The target is a bacterial DUF7716 domain-containing protein.

Target sequence: MKHNQSIKINDLIDFLKAQKKELTYCVYGKGSSDQATLKTDCVIDEYSEITDDDEEIFPKYITQNNLEFWFTDELLEDVTFNALKQKMSATNEEILKAIKHYNEYDSFMKL

Starting antibody Fv, with heavy (HC) and light (LC) chains each numbered sequentially: VH: QITLKESGPTLVKPTQTLTLTCTFSGFSLSTSVIFASWIRQPPGKALEWLASIWPNDDKLYNPSLKSRLTVTKDTSKNQVVLTMTNMDPVDTATYYCARYYSPEDFYWGQGTLVTVSS VL: DIQMTQSPSSLSTSVGDRVTITCRASQDIEYYLAWYQQKPGKAPKLLIYDGDKLQSGVASRFSGSGSGTDFTFTISSLQPEDVATYFCQQQYSPGLTFGQGTKLEIK

A model of the two together, with the target as the first chain:
Amino acid sequence: MKHNQSIKINDLIDFLKAQKKELTYCVYGKGSSDQATLKTDCVIDEYSEITDDDEEIFPKYITQNNLEFWFTDELLEDVTFNALKQKMSATNEEILKAIKHYNEYDSFMKL
Amino acid sequence: QITLKESGPTLVKPTQTLTLTCTFSGFSLSTSVIFASWIRQPPGKALEWLASIWPNDDKLYNPSLKSRLTVTKDTSKNQVVLTMTNMDPVDTATYYCARYYSPEDFYWGQGTLVTVSS
Amino acid sequence: DIQMTQSPSSLSTSVGDRVTITCRASQDIEYYLAWYQQKPGKAPKLLIYDGDKLQSGVASRFSGSGSGTDFTFTISSLQPEDVATYFCQQQYSPGLTFGQGTKLEIK
């Protein structure tokens, strides 16, 4: 997995389940994450930077393509691992629902 | 060929700490979504799950025994280690390590009998 | 923690008979249940996974059924080599809990 890479949400979740983190990243996409499905494209890129003037600067590829911040790698990992500890064969659809739940309610979904 | 081998003492005195090592051959602990487990079976009794450990070093313990258990791994040696404190004669059991990869690929070691007595 | 309750605890029957063993989970585990055979001094051997799927190399007289909380293991025609202890294991959560076992003997 690499920065500036476009992948399906399904493939992102497969990567999360594999538990092989090699880089830090955020996930970006067009529009709201609450509309995402397993077939939706997302983009992996760096975290935004905060300037001395408290301005947030997103990666160039993100701003050039009018993409919005969706998730941090830490949120995705925490939610995925929590789901797998509840149900070891949790499906990618169940994990996506858990990610959206956490993003909305700031709490882990019960599987 | 995948193999799992339990090693450690076969006799432990009450109150002592038990340390068991599981050595894996035929695959690496750092590859694939695999967790390793420790499971014990007292003579003539049911199997009891003790602990599991994931490649990302995440862990899960049997709640009734959690205060006495520690599971760790050494990826470079392809080993998983169980430590159980304050051993008692009721802890006499065959201790197994096992590897979960998928529902049909849950492999067990041959087990090692640990006797706890004075 | 998901509790598994298995019955009967022991069973004595004749070669050629049908054997039925049941397992009940304390919560819905969908189909994530395995059945094992264990002979004295040996590690458990997987027979059935995902509730009803036969493991490779296992005789077709063994079968499983059920989902949710109630599961059944069947030996269609008991053979002498089937003398063993049988038990279920839930594979829904990684806190892998087991049934108490059923000791199967031949009359």

All structures and binding effects here are computational predictions, not experimental measurements.

## Design 1

HC Tyr100 rests against target Met88, and LC Glu30 forms a salt bridge with target Lys87 near the like-charged Glu94. Is predicted binding enhanced by HC p.Tyr100Trp with LC p.Glu30Asp?

No, it is diminished relative to the starting design, and no reliable pose emerges. The larger ring may crowd Met88, or the shorter acid may struggle to reach Lys87.

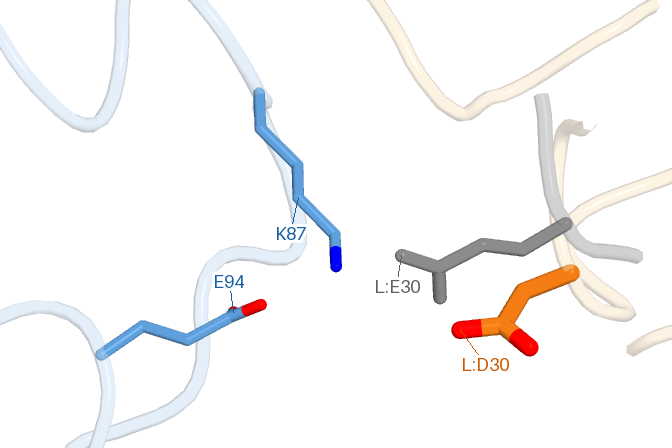
LC p.Glu30Asp is shown with the old side chain gray, the new one orange, and target Lys87 and Glu94 blue. Each close-up shows one of several predicted models, with close polar atoms joined by dashes; the description keeps to bonds found in a majority of the models.

## Design 2

HC Asn56 hydrogen-bonds to target Gln19 and touches Phe81, while LC Glu30 pairs with target Lys87. Do HC p.Asn56Ile and LC p.Glu30Leu leave predicted affinity intact?

No, it drops, and the binder cannot be placed with confidence. Neither hydrocarbon side chain can make its predecessor's polar bond, which is a plausible cause.

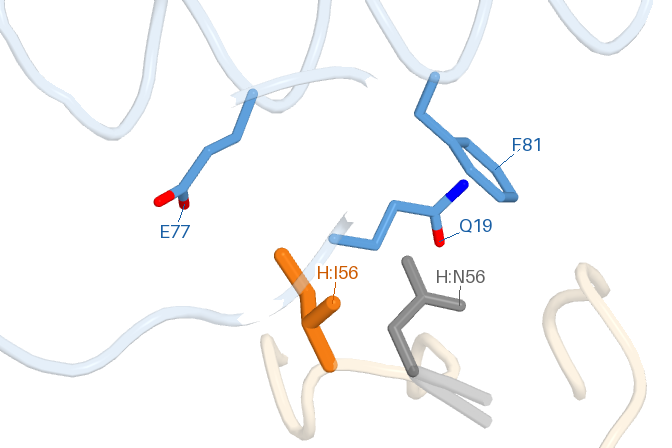
HC p.Asn56Ile is shown with target Gln19, Glu77 and Phe81.

## Design 3

HC Thr31 grazes target Lys20, and LC Tyr92 lies against target Lys87 while sharing a backbone hydrogen bond with Met88. Would HC p.Thr31Tyr with LC p.Tyr92Ser make a stronger or weaker binder?

Weaker, by prediction, and its pose is uncertain. Serine may offer Lys87 too little surface, though the added HC bulk could also interfere.

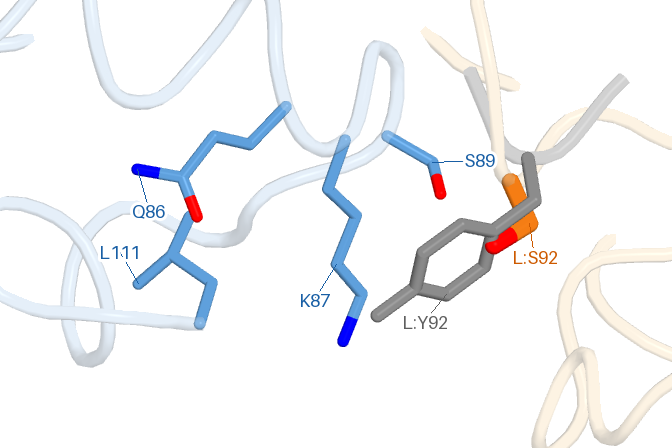
LC p.Tyr92Ser appears with target Gln86, Lys87, Ser89 and Leu111.

## Design 4

HC Trp54 only brushes target Gln19, and LC Tyr31 makes no consistent contact. Do HC p.Trp54Phe and LC p.Tyr31Ile leave the target bound more firmly?

Yes, far more firmly in the model, and both substitutions are carried forward. HC Phe54 nestles against target Phe81, Leu84 and Lys85, while HC Ile34 and Pro55 gain contacts with target Lys17 and Phe81, respectively. The smaller ring probably fits this largely hydrophobic patch better. LC Ile31 makes no lasting contact, but an indirect contribution remains possible.

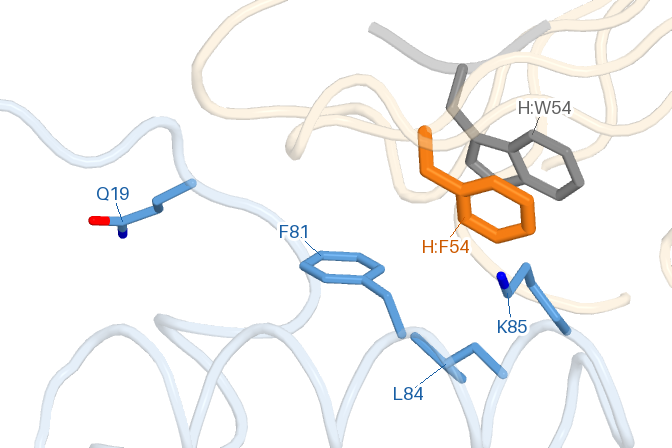
HC p.Trp54Phe is shown with target Gln19, Phe81, Leu84 and Lys85.

## Design 5

HC Leu60 leans on target Lys85, and LC Tyr92 engages target Lys87 and the Met88 backbone. Do HC p.Leu60Arg and LC p.Tyr92Phe tighten or loosen the modelled complex?

They loosen it. LC Phe92 keeps the tyrosine's contacts. HC Arg60 touches Lys85 and hydrogen-bonds to its backbone, but the salt bridge from HC Asp58 to that lysine disappears, perhaps disturbed by the new positive charge.

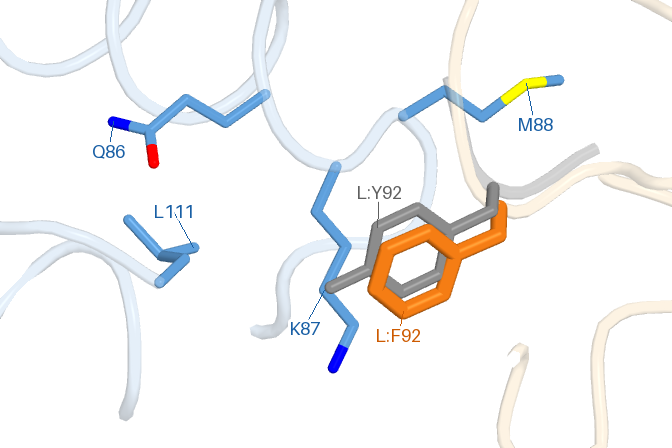
LC p.Tyr92Phe appears with target Gln86, Lys87, Met88 and Leu111.

## Design 6

HC Thr31 now skims target Ala18 and Gln19, and HC Phe54 sits against target Phe81, Leu84 and Lys85. What happens to affinity with HC p.Thr31Tyr and HC p.Phe54Lys?

Predicted affinity falls sharply, leaving no dependable pose. Lysine likely suits the patch poorly, bringing a positive charge beside hydrophobic residues and another lysine. HC Tyr31, also present in design 3, may add to the loss.

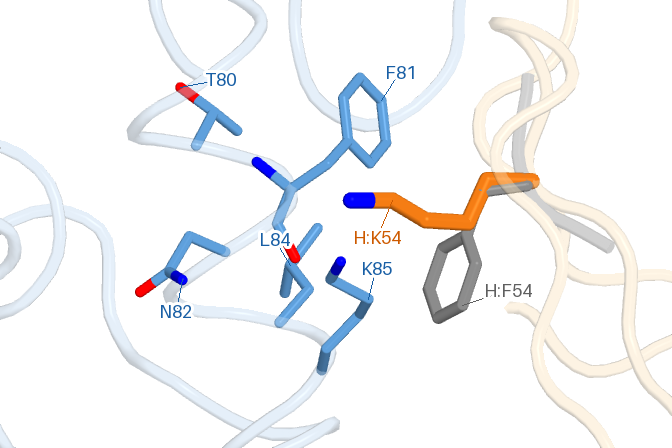
HC p.Phe54Lys is laid onto the earlier design's pose, with target Phe81, Leu84 and Lys85.

## Design 7

HC Thr31 lies at the fringe of target Ala18 and Gln19, while HC Tyr100 touches target Met88 and hydrogen-bonds to Ser89. Is binding enhanced by HC p.Thr31Leu with HC p.Tyr100Ile?

No, computed binding is diminished. HC Leu31 reaches target Lys20, but HC Ile100 hardly meets Met88 and cannot keep the hydrogen bond. HC Asn56 and LC Tyr92 gain contacts, whereas HC Ile34, Pro55 and Asp58 lose packing. The losses appear to outweigh the gains.

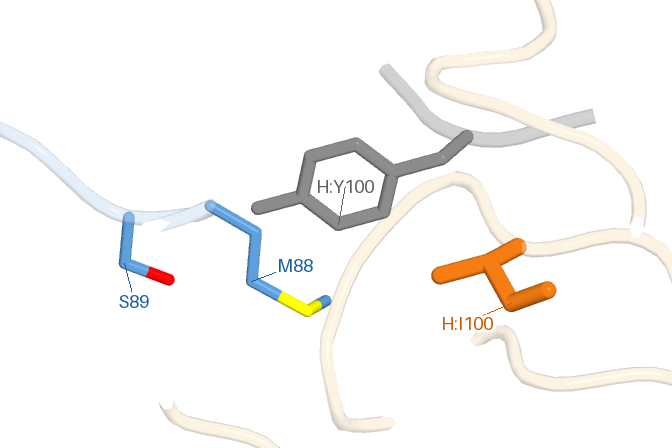
HC p.Tyr100Ile is shown with target Met88 and Ser89.

## Design 8

HC Ser30 lightly touches target Ala18, Gln19 and Lys20, and HC Leu60 contacts target Lys85. Do HC p.Ser30Ala and HC p.Leu60Tyr leave affinity intact?

No, predicted affinity drops. HC Ala30 grazes only Gln19, HC Tyr60 still meets Lys85, and LC Pro94 loses contact with target Met88. The bulkier ring may unsettle nearby packing, although losing the serine hydroxyl could matter too.

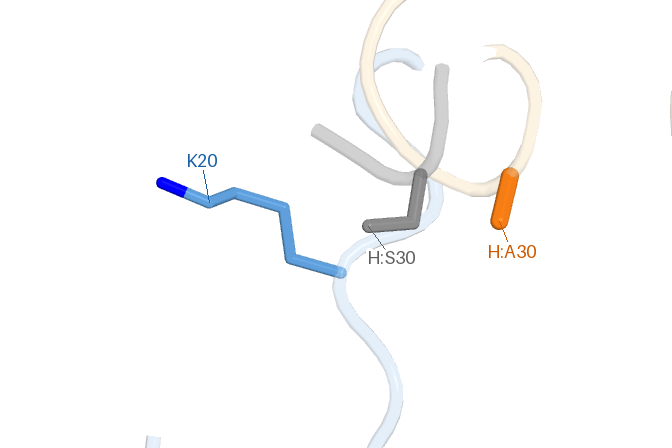
HC p.Ser30Ala appears with target Lys20.

## Design 9

HC Pro55 rests on target Phe81, and LC Tyr32 on target Lys87 and Ser89. Would HC p.Pro55Val with LC p.Tyr32His give a stronger or weaker binder?

Stronger, by prediction, so this becomes the best design so far. HC Val55 keeps Phe81 and adds target Ala18. LC His32 leaves Lys87 but touches and hydrogen-bonds to Ser89, while HC Tyr100 loses its own bond to that serine. Valine's branched side chain may help by spanning two stretches of the target, though this pair alone cannot settle the credit.

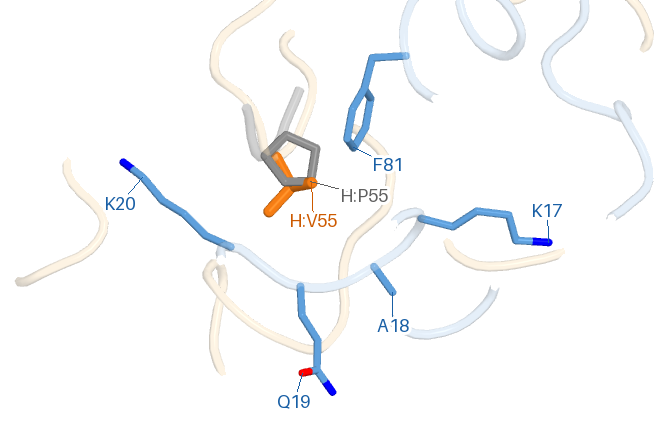
HC p.Pro55Val is shown with target Lys17, Ala18, Gln19, Lys20 and Phe81.

## Design 10

HC Asp105 has no regular target contact, and LC His32 hydrogen-bonds to target Ser89. Do HC p.Asp105Asn and LC p.His32Tyr hold the target more firmly than the best design so far?

No, about as firmly in the model, and neither is kept. HC Asn105 likewise has no stable contact, while LC Tyr32 touches Ser89 and trades the hydrogen bond for packing against target Lys87. The two rings seem comparable here, which tentatively points to HC Val55 for the gain in design 9.

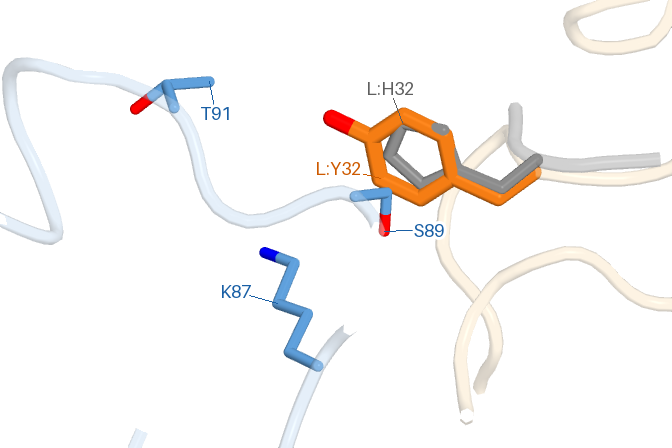
LC p.His32Tyr appears with target Lys87, Ser89 and Thr91.

## Design 11

HC Ser32 just reaches target Ala18, and HC Phe54 contacts target Phe81, Leu84 and Lys85. Do HC p.Ser32Thr and HC p.Phe54Trp tighten or loosen the modelled complex?

They loosen it. HC Thr32 forms a backbone hydrogen bond with Ala18, but HC Trp54 keeps only Phe81 and Leu84, and HC Asp58 also stops packing against Lys85. Together with design 4, this suggests that tryptophan is too large for a close fit.

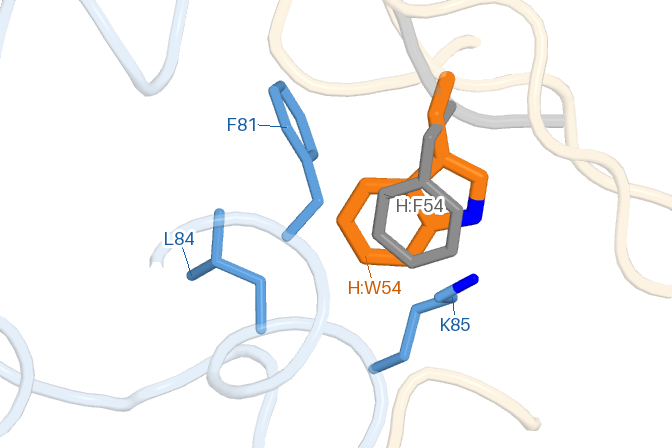
HC p.Phe54Trp is shown with target Phe81, Leu84 and Lys85.

## Design 12

HC Asp58 lies against target Lys85 in a salt bridge, and LC Pro94 touches target Lys85 and Met88. What happens to affinity when HC p.Asp58Leu and LC p.Pro94Asp are introduced?

It falls steeply in the prediction, with no trustworthy pose. Leucine cannot form the salt bridge, and aspartate replaces a rigid, nonpolar ring with a charge near Met88. Either could be costly.

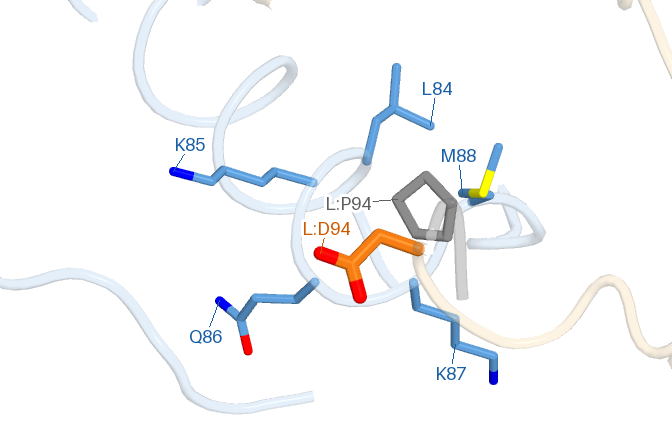
LC p.Pro94Asp appears with target Leu84 through Met88.

## Design 13

HC Phe35 presses against target Met88, and HC Tyr101 against target Ala18. Is binding enhanced by HC p.Phe35Leu with HC p.Tyr101Glu?

No, predicted binding is diminished. HC Leu35 still meets Met88, but HC Glu101 finds no lasting partner. HC Ser30 loses a backbone hydrogen bond with target Lys20, and HC Ile34 and LC Gln91 lose packing on target Lys17 and Met88, respectively. One or both rings may support the surrounding loops.

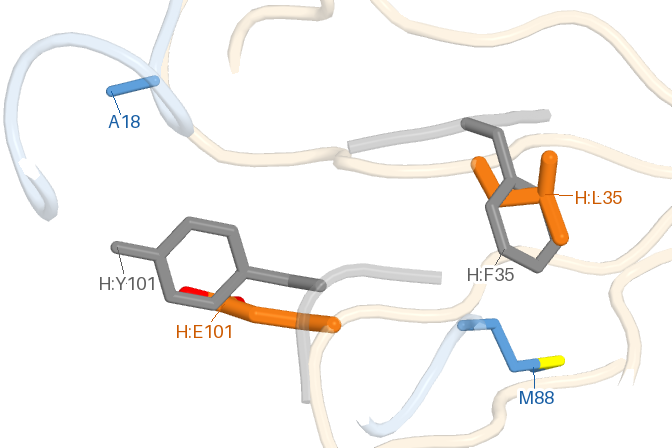
HC p.Phe35Leu and HC p.Tyr101Glu are shown with target Ala18 and Met88.

## Design 14

LC Tyr92 contacts target Lys87 and the Met88 backbone, while LC Gly95 has no persistent contact. Do LC p.Tyr92Phe and LC p.Gly95Lys leave affinity unchanged?

No, predicted affinity actually increases, and both substitutions are kept. LC Phe92 makes the same contacts and LC Lys95 adds none, so the contacts do not explain the gain. Since Phe92 is tolerated here, HC Arg60 becomes the likelier cause of the loss in design 5.

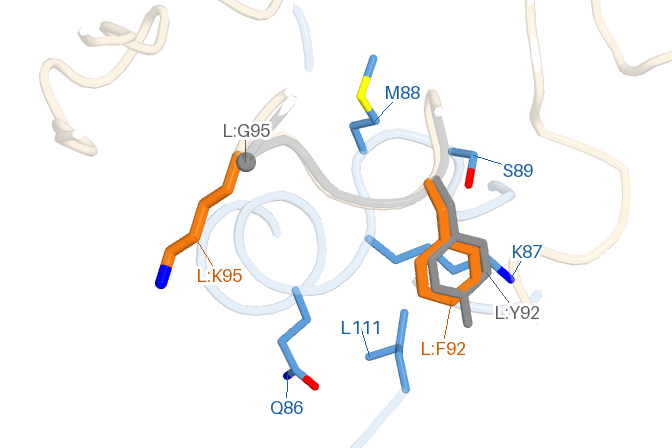
LC p.Tyr92Phe and LC p.Gly95Lys appear with target Gln86 through Ser89 and Leu111.

## Design 15

HC Leu60 rests against target Lys85, and LC Ser93 brushes target Gln86 and Met88. Would HC p.Leu60Phe with LC p.Ser93Asn make a stronger or weaker binder?

Weaker, as computed. Both positions keep their contacts, but HC Val55 separates from target Ala18 and Lys20. As in design 8, a ring at HC position 60 may shift the fit elsewhere.

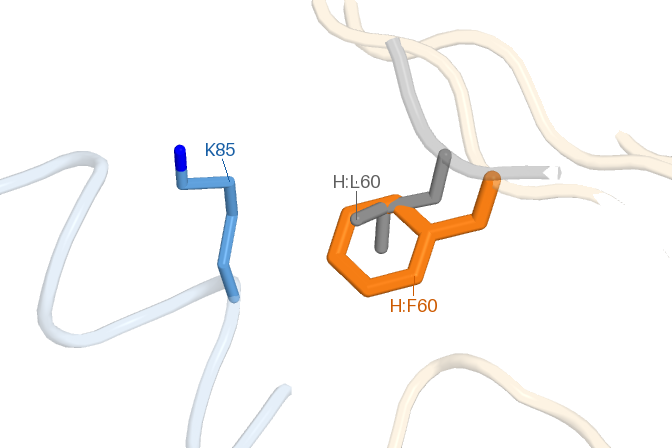
HC p.Leu60Phe is shown with target Lys85.

## Design 16

HC Asp58 forms its salt bridge with target Lys85, and LC Phe92 engages target Lys87 and the Met88 backbone. Do HC p.Asp58Gln and LC p.Phe92Trp leave the target bound more firmly?

No, far less firmly in the model. HC Gln58 instead touches target Asp73 and Glu77, while LC Trp92 meets target Asn82, Gln86 and Phe108, with a backbone hydrogen bond to Asn82. These new partners suggest a displaced binder, perhaps caused by the lost charge, the larger ring or both.

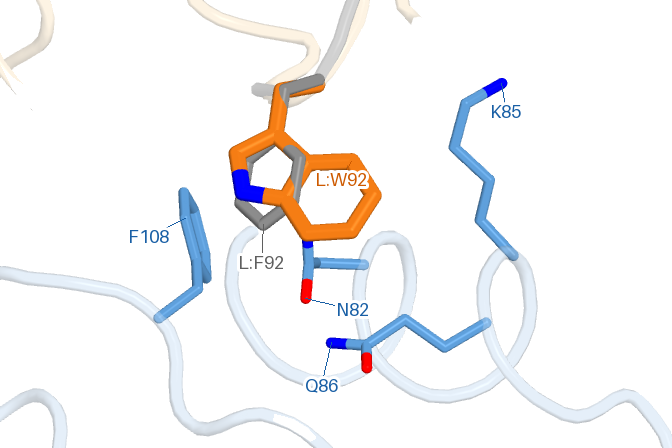
LC p.Phe92Trp appears with target Asn82, Lys85, Gln86 and Phe108, the old binder laid onto the new pose.

## What do the predictions favor?

Design 14 is best overall, with far better predicted binding than the start and a confidently modelled interface. It carries p.Trp54Phe and p.Pro55Val on the HC, and p.Tyr31Ile, p.Tyr32His, p.Tyr92Phe and p.Gly95Lys on the LC.

Its sequence: VH: QITLKESGPTLVKPTQTLTLTCTFSGFSLSTSVIFASWIRQPPGKALEWLASIFVNDDKLYNPSLKSRLTVTKDTSKNQVVLTMTNMDPVDTATYYCARYYSPEDFYWGQGTLVTVSS VL: DIQMTQSPSSLSTSVGDRVTITCRASQDIEIHLAWYQQKPGKAPKLLIYDGDKLQSGVASRFSGSGSGTDFTFTISSLQPEDVATYFCQQQFSPKLTFGQGTKLEIK

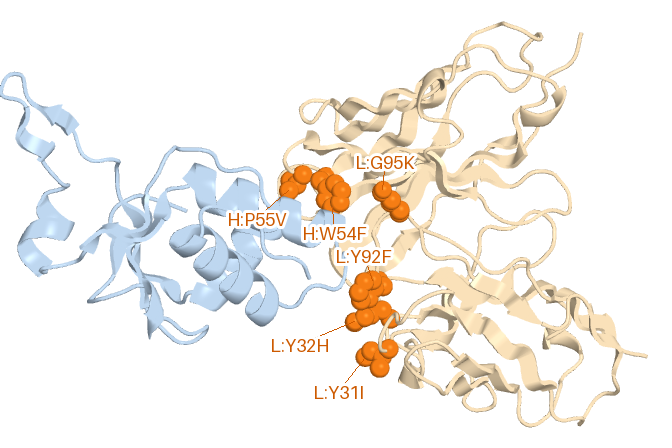
The whole final complex shows the target in pale blue, the binder in pale orange and side chains that differ from the start as orange spheres.

Because the substitutions come in pairs, preferences at single positions are inferences. Around target Phe81, the predictions favor moderately sized hydrophobic side chains: HC Phe54, which also meets target Leu84 and Lys85, and HC Val55, which reaches across to target Ala18 through Lys20. At target Lys85, they favor the negative charge of HC Asp58 alongside aliphatic HC Leu60.

Target Met88 is best served by a largely aromatic and nonpolar surround of HC Phe35 and Tyr100 with LC Gln91, Pro94 and Leu96. Target Lys87 suits an acid and a ring, LC Glu30 and Phe92, while either histidine or tyrosine at LC position 32 appears to suit target Ser89. HC Ile34 and Tyr101, with backbone hydrogen bonds from HC Ser30 and Ser32, hold the target's Lys17 to Lys20 stretch.

The predictions argue against tryptophan or lysine at HC position 54, arginine or rings at HC position 60, and acids in place of HC Tyr101 or LC Pro94. They also disfavor giving up either salt bridge, especially the one from HC Asp58 to target Lys85.